Researcher: An arginine sits on one helix of this site, with an aspartate and a tyrosine close by. The target is an ArsR/SmtB family transcription factor from Rathayibacter: MDAPRDDDHGDLLRAMKALSNPSKVDIIRYLASVPQATGGLIQASTNLARATLNLHLRELEDLHLVTVDVDLPRGQRTGYGPRYSLDVKRLESIADQQKRFLLRLTDDPPSDTGPAGASAR

The starting binder is a nanobody, and both chains are numbered sequentially: EVQLQASGGGLVQPGGSLRLSCAASGIDLSTFAMSWYRQAPGKQREVVATISKKGVAAYQDSVEGRFTISRDMAKNTVYLQMNSLKPEDTAVYFCNAIRISGRLLNYWGQGTQVTVSS

Co-folded model of the target and the binder:
């Protein structure tokens, strides 16, 4: 028997928890509607307290849901603060993983118990 | 019907000033964040400035100190005062209204051209 894979579900469950947080959802929805934004622009559009916004952005970045443009070459840093963007491919991947995870929880081995009650599902 | 009507663009020399206006109808400015975006040829549209529904302004770093977003609630109009203009500011400028809480509402005005050249 192969060794069990560690933490395969831990990252997914943390992402699902983040996606259920109303303030984090508001940040994501804003970033889905613009190509990128600074923290100040996100704050103005979401009306979040600055400390709360900063915490949420760090959490979203740690989950790879949000990317940040902090490693610009030296000549490109002037006039820029961090720029945040939604990673749409990561979000789509999480949605697919969630679907697969939940369907496994509902995909017990098939049993041929007969037709009664099948339409109720 | 929501309409955002942007105006005030034009040709100006480097170091000059322009004031853009965005007259809004069909929305209440107190419930929307209002933004100016710009798009230079061959580039992605980018946010320049936003004024929150409570009247708090935020700016892209490259324009902070030169541009000022403001609003006149009586005229239901948002402004972008652009000072110390540079050739890099040449773009089509767009007004945007967004409300994120609840159902997402995201409205765009037509663009107004700003050209900075000698």
């Amino acid at each position: 028997m192969d060794a069990p894979r560690d933490d395969d579900h831990g990252d997914l469950l943390r992402a699902m928890k983040a996606l259920s947080n109303p303030s984090k959802v508001d940040i994501i929805r804003y970033l889905a509607s613009v190509p990128q934004a600074t923290g100040g622009l996100i704050q103005a559009s979401t009306n979040l307290a600055r400390a709360t916004l900063n915490l949420h952005l760090r959490e979203l970045e740690d989950l790879h849901l949000v990317t940040v443009d902090v490693d610009l070459p030296r000549g490109q840093r002037t006039g820029y603060g961090p720029r945040y963007s939604l990673d749409v491919k990561r979000l789509e991947s999480i949605a697919d993983q969630q679907k697969r995870f939940l369907l496994r929880l509902t995909d017990d081995p098939p049993s041929d118990t007969g037709p009664a009650g099948a339409s109720a599902r | 019907e929501v309409q955002l009507q942007a105006s005030g663009g034009g040709l100006v020399q480097p170091g000059g000033s322009l004031r853009l206006s965005c007259a809004a109808s069909g929305i209440d400015l107190s419930t929307f964040a209002m933004s100016w975006y710009r798009q230079a040829p061959g580039k992605q549209r980018e946010v320049v400035a936003t004024i929150s529904k409570k009247g708090v302004a935020a700016y892209q770093d490259s324009v902070e100190g030169r541009f000022t977003i403001s609003r006149d609630m009586a005229k239901n109009t948002v402004y972008l005062q652009m000072n110390s203009l540079k050739p890099e500011d040449t773009a089509v400028y767009f007004c945007n209204a967004i409300r994120i809480s609840g159902r997402l509402l995201n409205y765009w005005g037509q663009g107004t051209q700003v050209t900075v050249s000698s």

Modeller: That arginine is R29. The binder's CDR3 lies against it and the target's D26 and Y30, while CDR1 and CDR2 cover a helical stretch from G40 to S45 and framework residues reach nearby loops. All structures and binding effects here are computed, with nothing measured experimentally.

Researcher: Take Y59W+L104Y. Y59 in CDR2 grazes the target's T38 and L41, and L104 in CDR3 grazes its R29. Does the pair leave affinity intact?

Modeller: Predicted affinity actually rises, making this the running best. W59 hydrogen-bonds through its backbone to T38, and Y104 packs against R29, although binder D61 and G102 lose hydrogen bonds to target G81 and R29. An aromatic ring makes a good partner for arginine's flat end, which may help, but neither change can be credited alone.

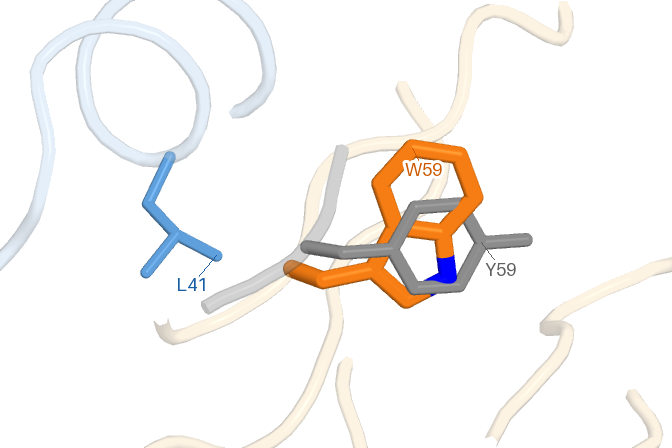
Y59W near the target's L41, with the old side chain gray, the new one orange and target residues blue. In every panel, a dashed line is a polar contact in that particular model; the text counts only contacts that most of the models share.

Researcher: S101 in CDR3 just brushes the target's D26. How does S101T alter the interaction?

Modeller: The predicted interaction weakens, so serine stays. T101 packs against D26, but binder Q60 loses its packing on target L41. The added methyl may shift the binder slightly, trading one contact for another.

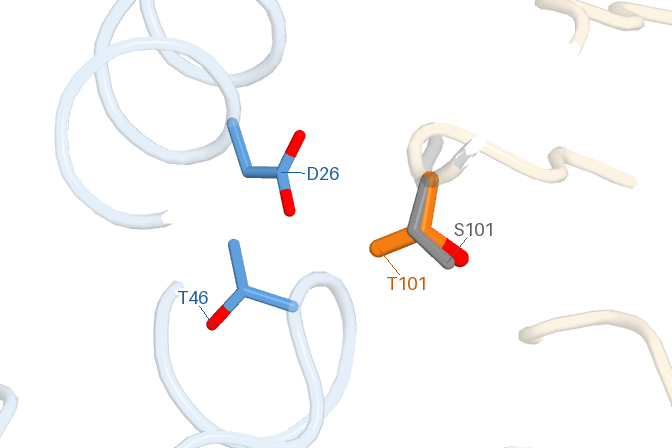
S101T with the target's D26 and T46.

Researcher: Next door, I100 packs against the target's D26, Y30 and S45. Can you tell me whether I100V damages the interface?

Modeller: No, it likely benefits binding, and valine is carried forward. V100 packs against target D26, R29, Y30 and T46. Its backbone hydrogen-bonds to R29, and binder G102 regains its own bond there. Valine is one carbon smaller and still branched and hydrophobic, which may let the loop settle closer.

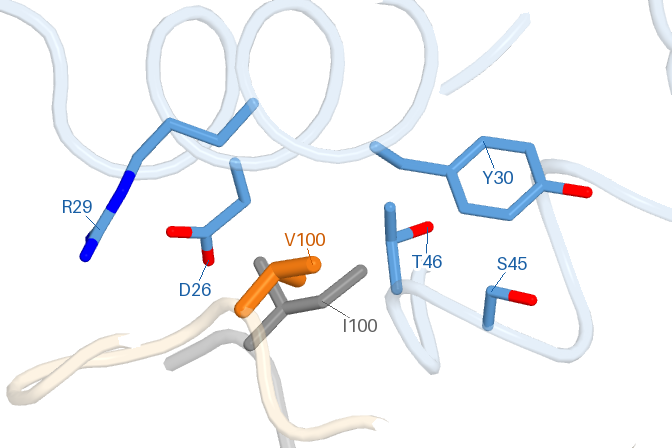
I100V among the target's D26, R29, Y30, S45 and T46.

Researcher: A33 in CDR1 rests on the target's S45. Does affinity survive A33P?

Modeller: It is predicted to increase, so proline joins the running best. P33 still rests on S45, while binder V100 loses its packing on target T46. The contacts don't explain the gain, though proline's ring might usefully stiffen the backbone.

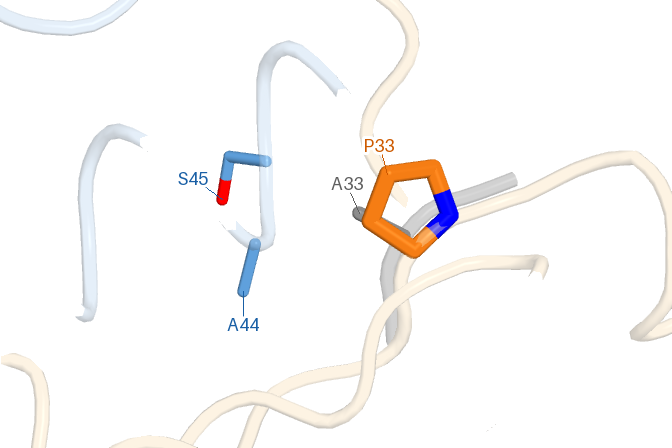
A33P beside the target's A44 and S45.

Researcher: V100 packs against the target's D26, R29 and Y30, and both it and G102 bond to R29 through their backbones. What does V100E+G102A do to the interaction?

Modeller: It is greatly diminished in the prediction, and the mutant is set aside. No reliable bound arrangement emerges. Glutamate might pair with R29, but it would also bring negative charge near D26, and alanine restricts backbone shapes open to glycine. Either could be responsible.

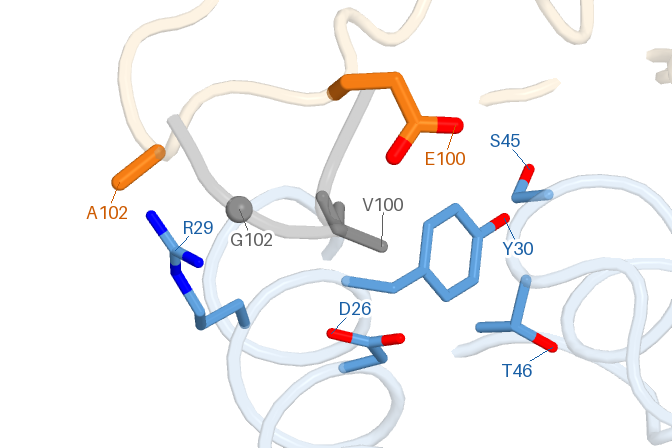
V100E+G102A laid onto the earlier design's pose, with the target's D26, R29, Y30, S45 and T46.

Researcher: R103 in CDR3 makes glancing contact with the target's R29. Does R103D harm the interface?

Modeller: No, binding likely holds at about the same level, and the running best keeps arginine. D103 is just as peripheral. Reversing the charge near an arginine might sound attractive, but this side chain seems too loosely engaged to profit.

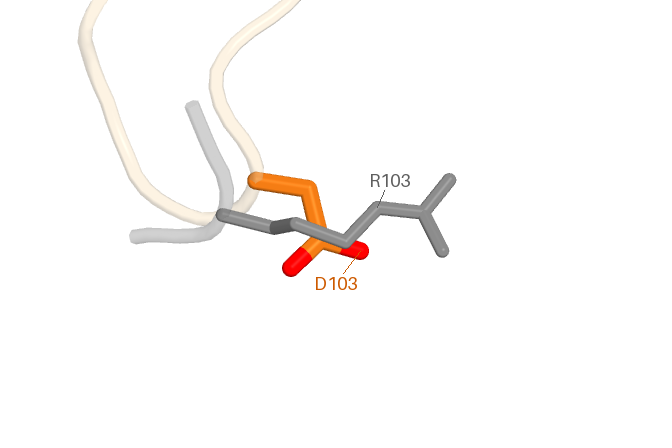
R103D, with no target residue close enough to be drawn.

Researcher: Consider A58S+R103A. A58 in CDR2 packs against the target's G40 and L41, and R103 skims its R29. Is affinity preserved?

Modeller: No, predicted affinity drops, and neither change is kept. S58 retains the packing and adds hydrogen bonds to the backbone of G40 and L41, while A103 still skims R29. Position 103 tolerates aspartate, so suspicion falls on the serine, whose bonds may not repay stripping water from its hydroxyl. The pair doesn't isolate that, however.

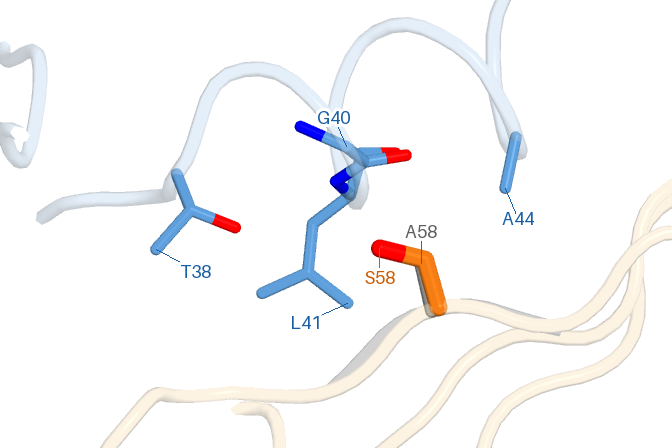
A58S with the target's T38, G40, L41 and A44.

Researcher: Back to V100, nestled against the target's D26, R29 and Y30. How does V100Y affect the interaction?

Modeller: The modelled interaction is much weaker, so valine remains. The binder finds no convincing placement. Since even isoleucine fares worse than valine here, a tyrosine ring is probably too large for the space.

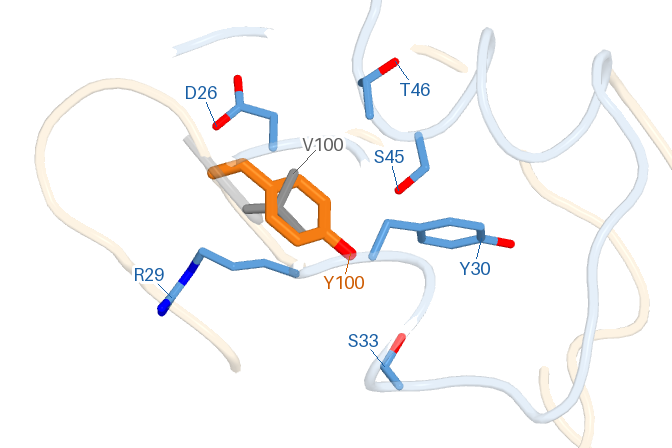
V100Y with the target's D26, R29, Y30, S33, S45 and T46.

Researcher: K54 in CDR2 leans on the target's N47. Would K54L damage the interface?

Modeller: No, predicted binding is about the same, and the running best is unchanged. L54 only grazes N47. Losing both the charge and some packing has little effect, suggesting that this contact contributes little.

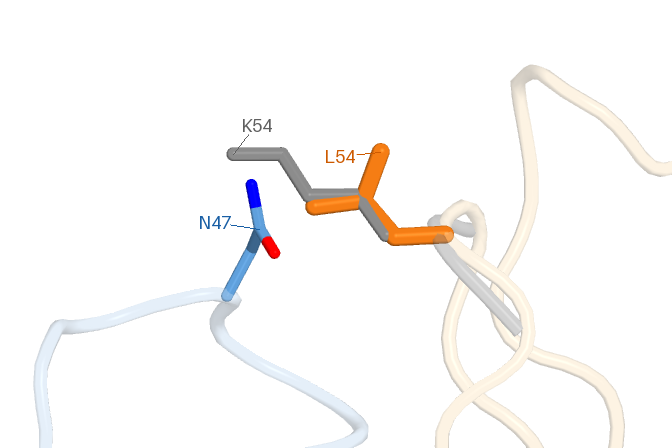
K54L beside the target's N47.

Researcher: I98 in CDR3 lightly touches the target's S33 and S45. Does I98V leave affinity intact?

Modeller: No, computed affinity falls, so isoleucine stays. V98 makes no persistent contact with the target. The same trimming that helps at binder position 100 seems to leave this side chain short of the surface.

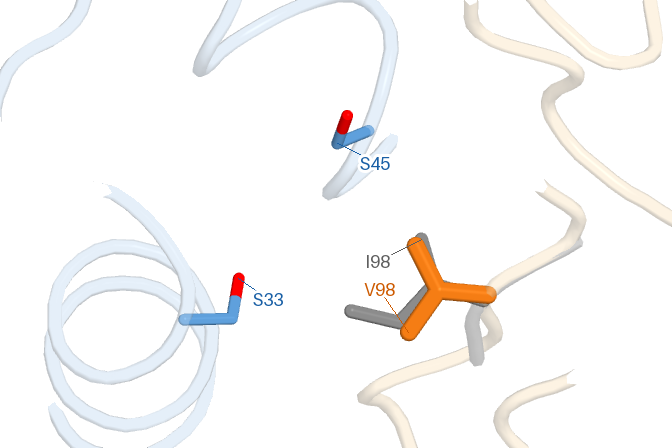
I98V with the target's S33 and S45.

Researcher: With P33 resting on the target's S45, and I98 brushing its S33 and S45, what happens to the interaction in P33L+I98F?

Modeller: It is predicted to weaken sharply, and the pair is dropped. The complex has no dependable pose. Both side chains grow near S45, so crowding is plausible, but the blame can't be divided.

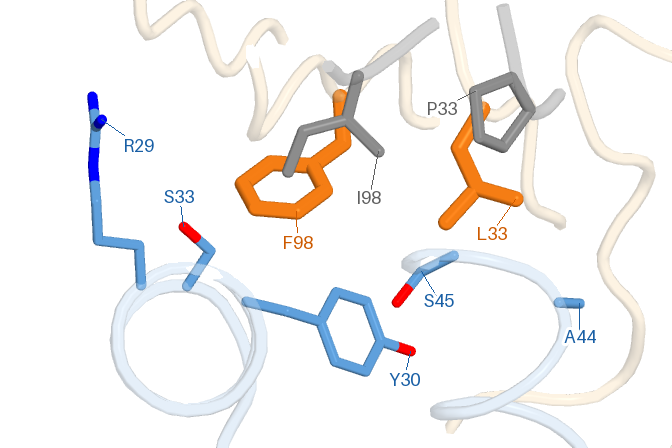
P33L+I98F with the target's R29, Y30, S33, A44 and S45.

Researcher: In the running best, W59 bonds through its backbone to the target's T38, and S101 now hydrogen-bonds to its D26. Does W59L+S101K hurt the interface?

Modeller: Yes, binding likely suffers, so both original residues stay. Both hydrogen bonds disappear, leaving L59 grazing target L41 and K101 grazing D26, with no salt bridge despite the opposite charges. Tryptophan may help position its own backbone, and serine may fit D26 better than longer or branched residues, but these effects aren't separated.

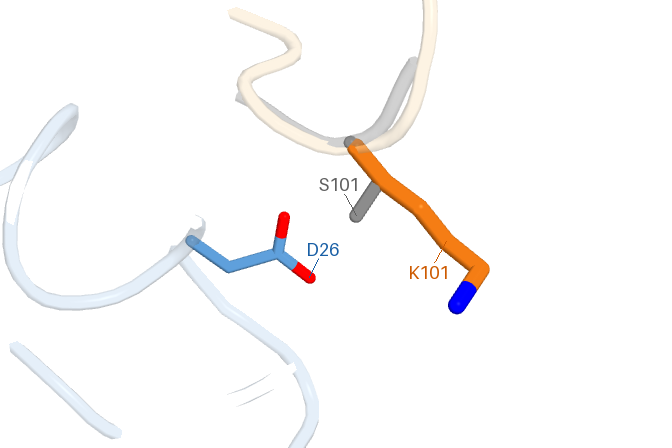
S101K beside the target's D26.

Researcher: V100 has the target's D26 among its packing partners, alongside R29 and Y30. Does affinity hold with V100K?

Modeller: No, predicted affinity drops steeply, and valine is retained. No credible binding pose appears. Lysine could complement D26, but it is long and would put positive charge near R29. Together with the other variants, this suggests a snug site suited to a small nonpolar residue.

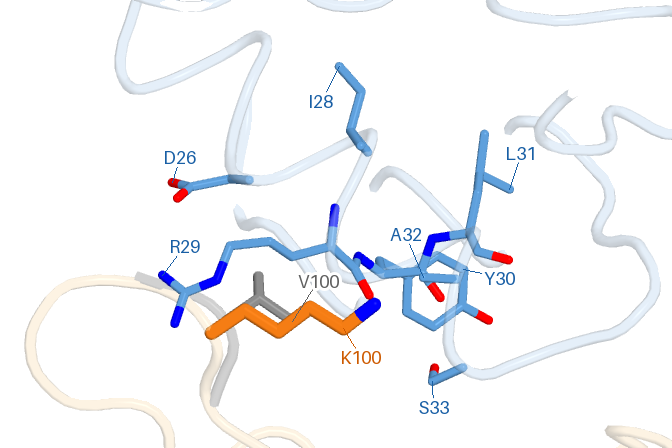
V100K laid onto the earlier design's pose, with target residues including D26, R29, Y30 and S33.

Researcher: D28 in CDR1 has no lasting target contact, and I98 brushes the target's S33 and S45. How does D28L+I98L alter the interaction?

Modeller: The predicted interaction is enhanced, and this becomes the running best. L28 still has no lasting contact, whereas L98 packs against target Y30. Leaving the backbone unbranched for one more carbon than isoleucine may let leucine reach that ring. This is the likelier explanation, although an indirect effect of D28L remains possible.

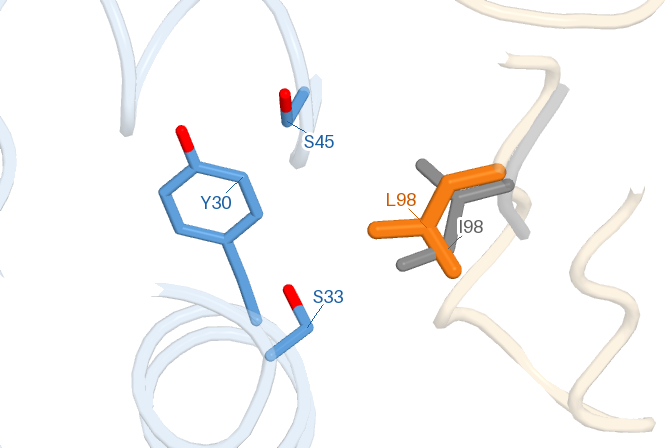
I98L with the target's Y30, S33 and S45.

Researcher: V56 in CDR2 sits in faint contact with the target's A44. Is V56N damaging?

Modeller: No, binding likely holds, and without a clear gain valine stays. N56 touches A44 just as faintly. Accepting either a polar or a nonpolar residue suggests an exposed position at the rim.

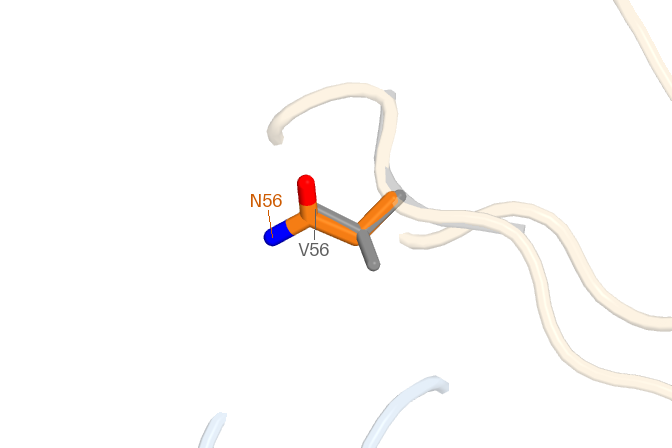
V56N, with no target residue near enough to be shown.

Researcher: R103 still skims the target's R29. Does R103D leave affinity intact in the present running best?

Modeller: Yes, predicted affinity is again about the same, and the change isn't adopted. D103 only skims R29, so charge appears to matter little here in either background.

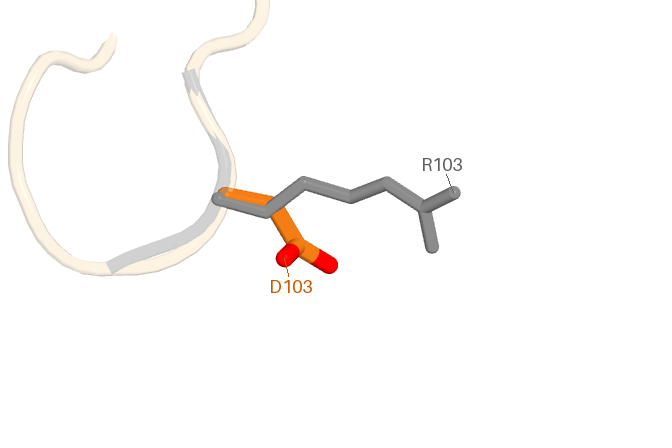
R103D in the updated binder, with no target residue within drawing range.

Researcher: Which design is best overall?

Modeller: The one carrying D28L+A33P+Y59W+I98L+I100V+L104Y. Its predicted binding is far better than the start's, though confidence in the modelled interface is only moderate. Its sequence is: EVQLQASGGGLVQPGGSLRLSCAASGILLSTFPMSWYRQAPGKQREVVATISKKGVAAWQDSVEGRFTISRDMAKNTVYLQMNSLKPEDTAVYFCNALRVSGRYLNYWGQGTQVTVSS

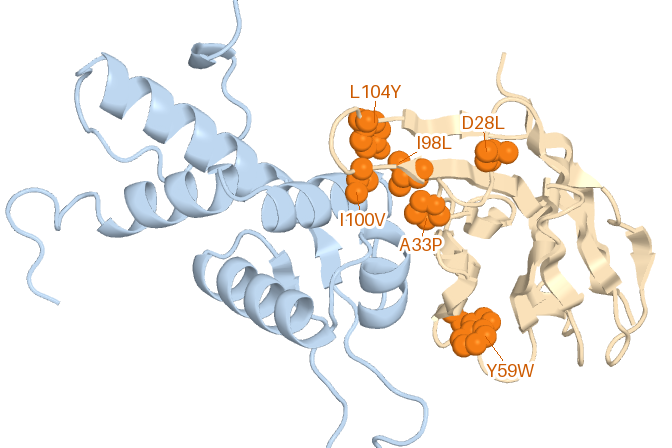
The whole final complex, with the target pale blue, the binder pale orange and side chains that differ from the start as orange spheres.

Researcher: What does this target want from a binder?

Modeller: The predictions favor a closely fitted CDR3 against the target's D26, R29 and Y30. That means small, nonpolar valine at binder position 100, serine at 101 bonding to D26, and backbone bonds from V100 and G102 to R29. Leucine at 98 against Y30 and tyrosine at 104 against R29 belong to the favored combination, though each arrives with another change.

Along the target's other helical stretch, they favor compact binder residues, with P33 on S45 and A58 on G40 and L41, plus W59 bonding through its backbone to T38. The framework contributes in the final model too: binder Y37 and V47 pack on target V34, Q60 bonds to the backbone of target Q36, and D61 forms a salt bridge with target R83.

They disfavor bulk or charge at binder position 100, shortening 98, threonine at 101, and enlarging 33 and 98 together. Binder positions 54, 56 and 103 look tolerant, but the swaps there bring no predicted gain. A good fit seems to count for more here than an extra hydrogen bond or a nearby opposite charge.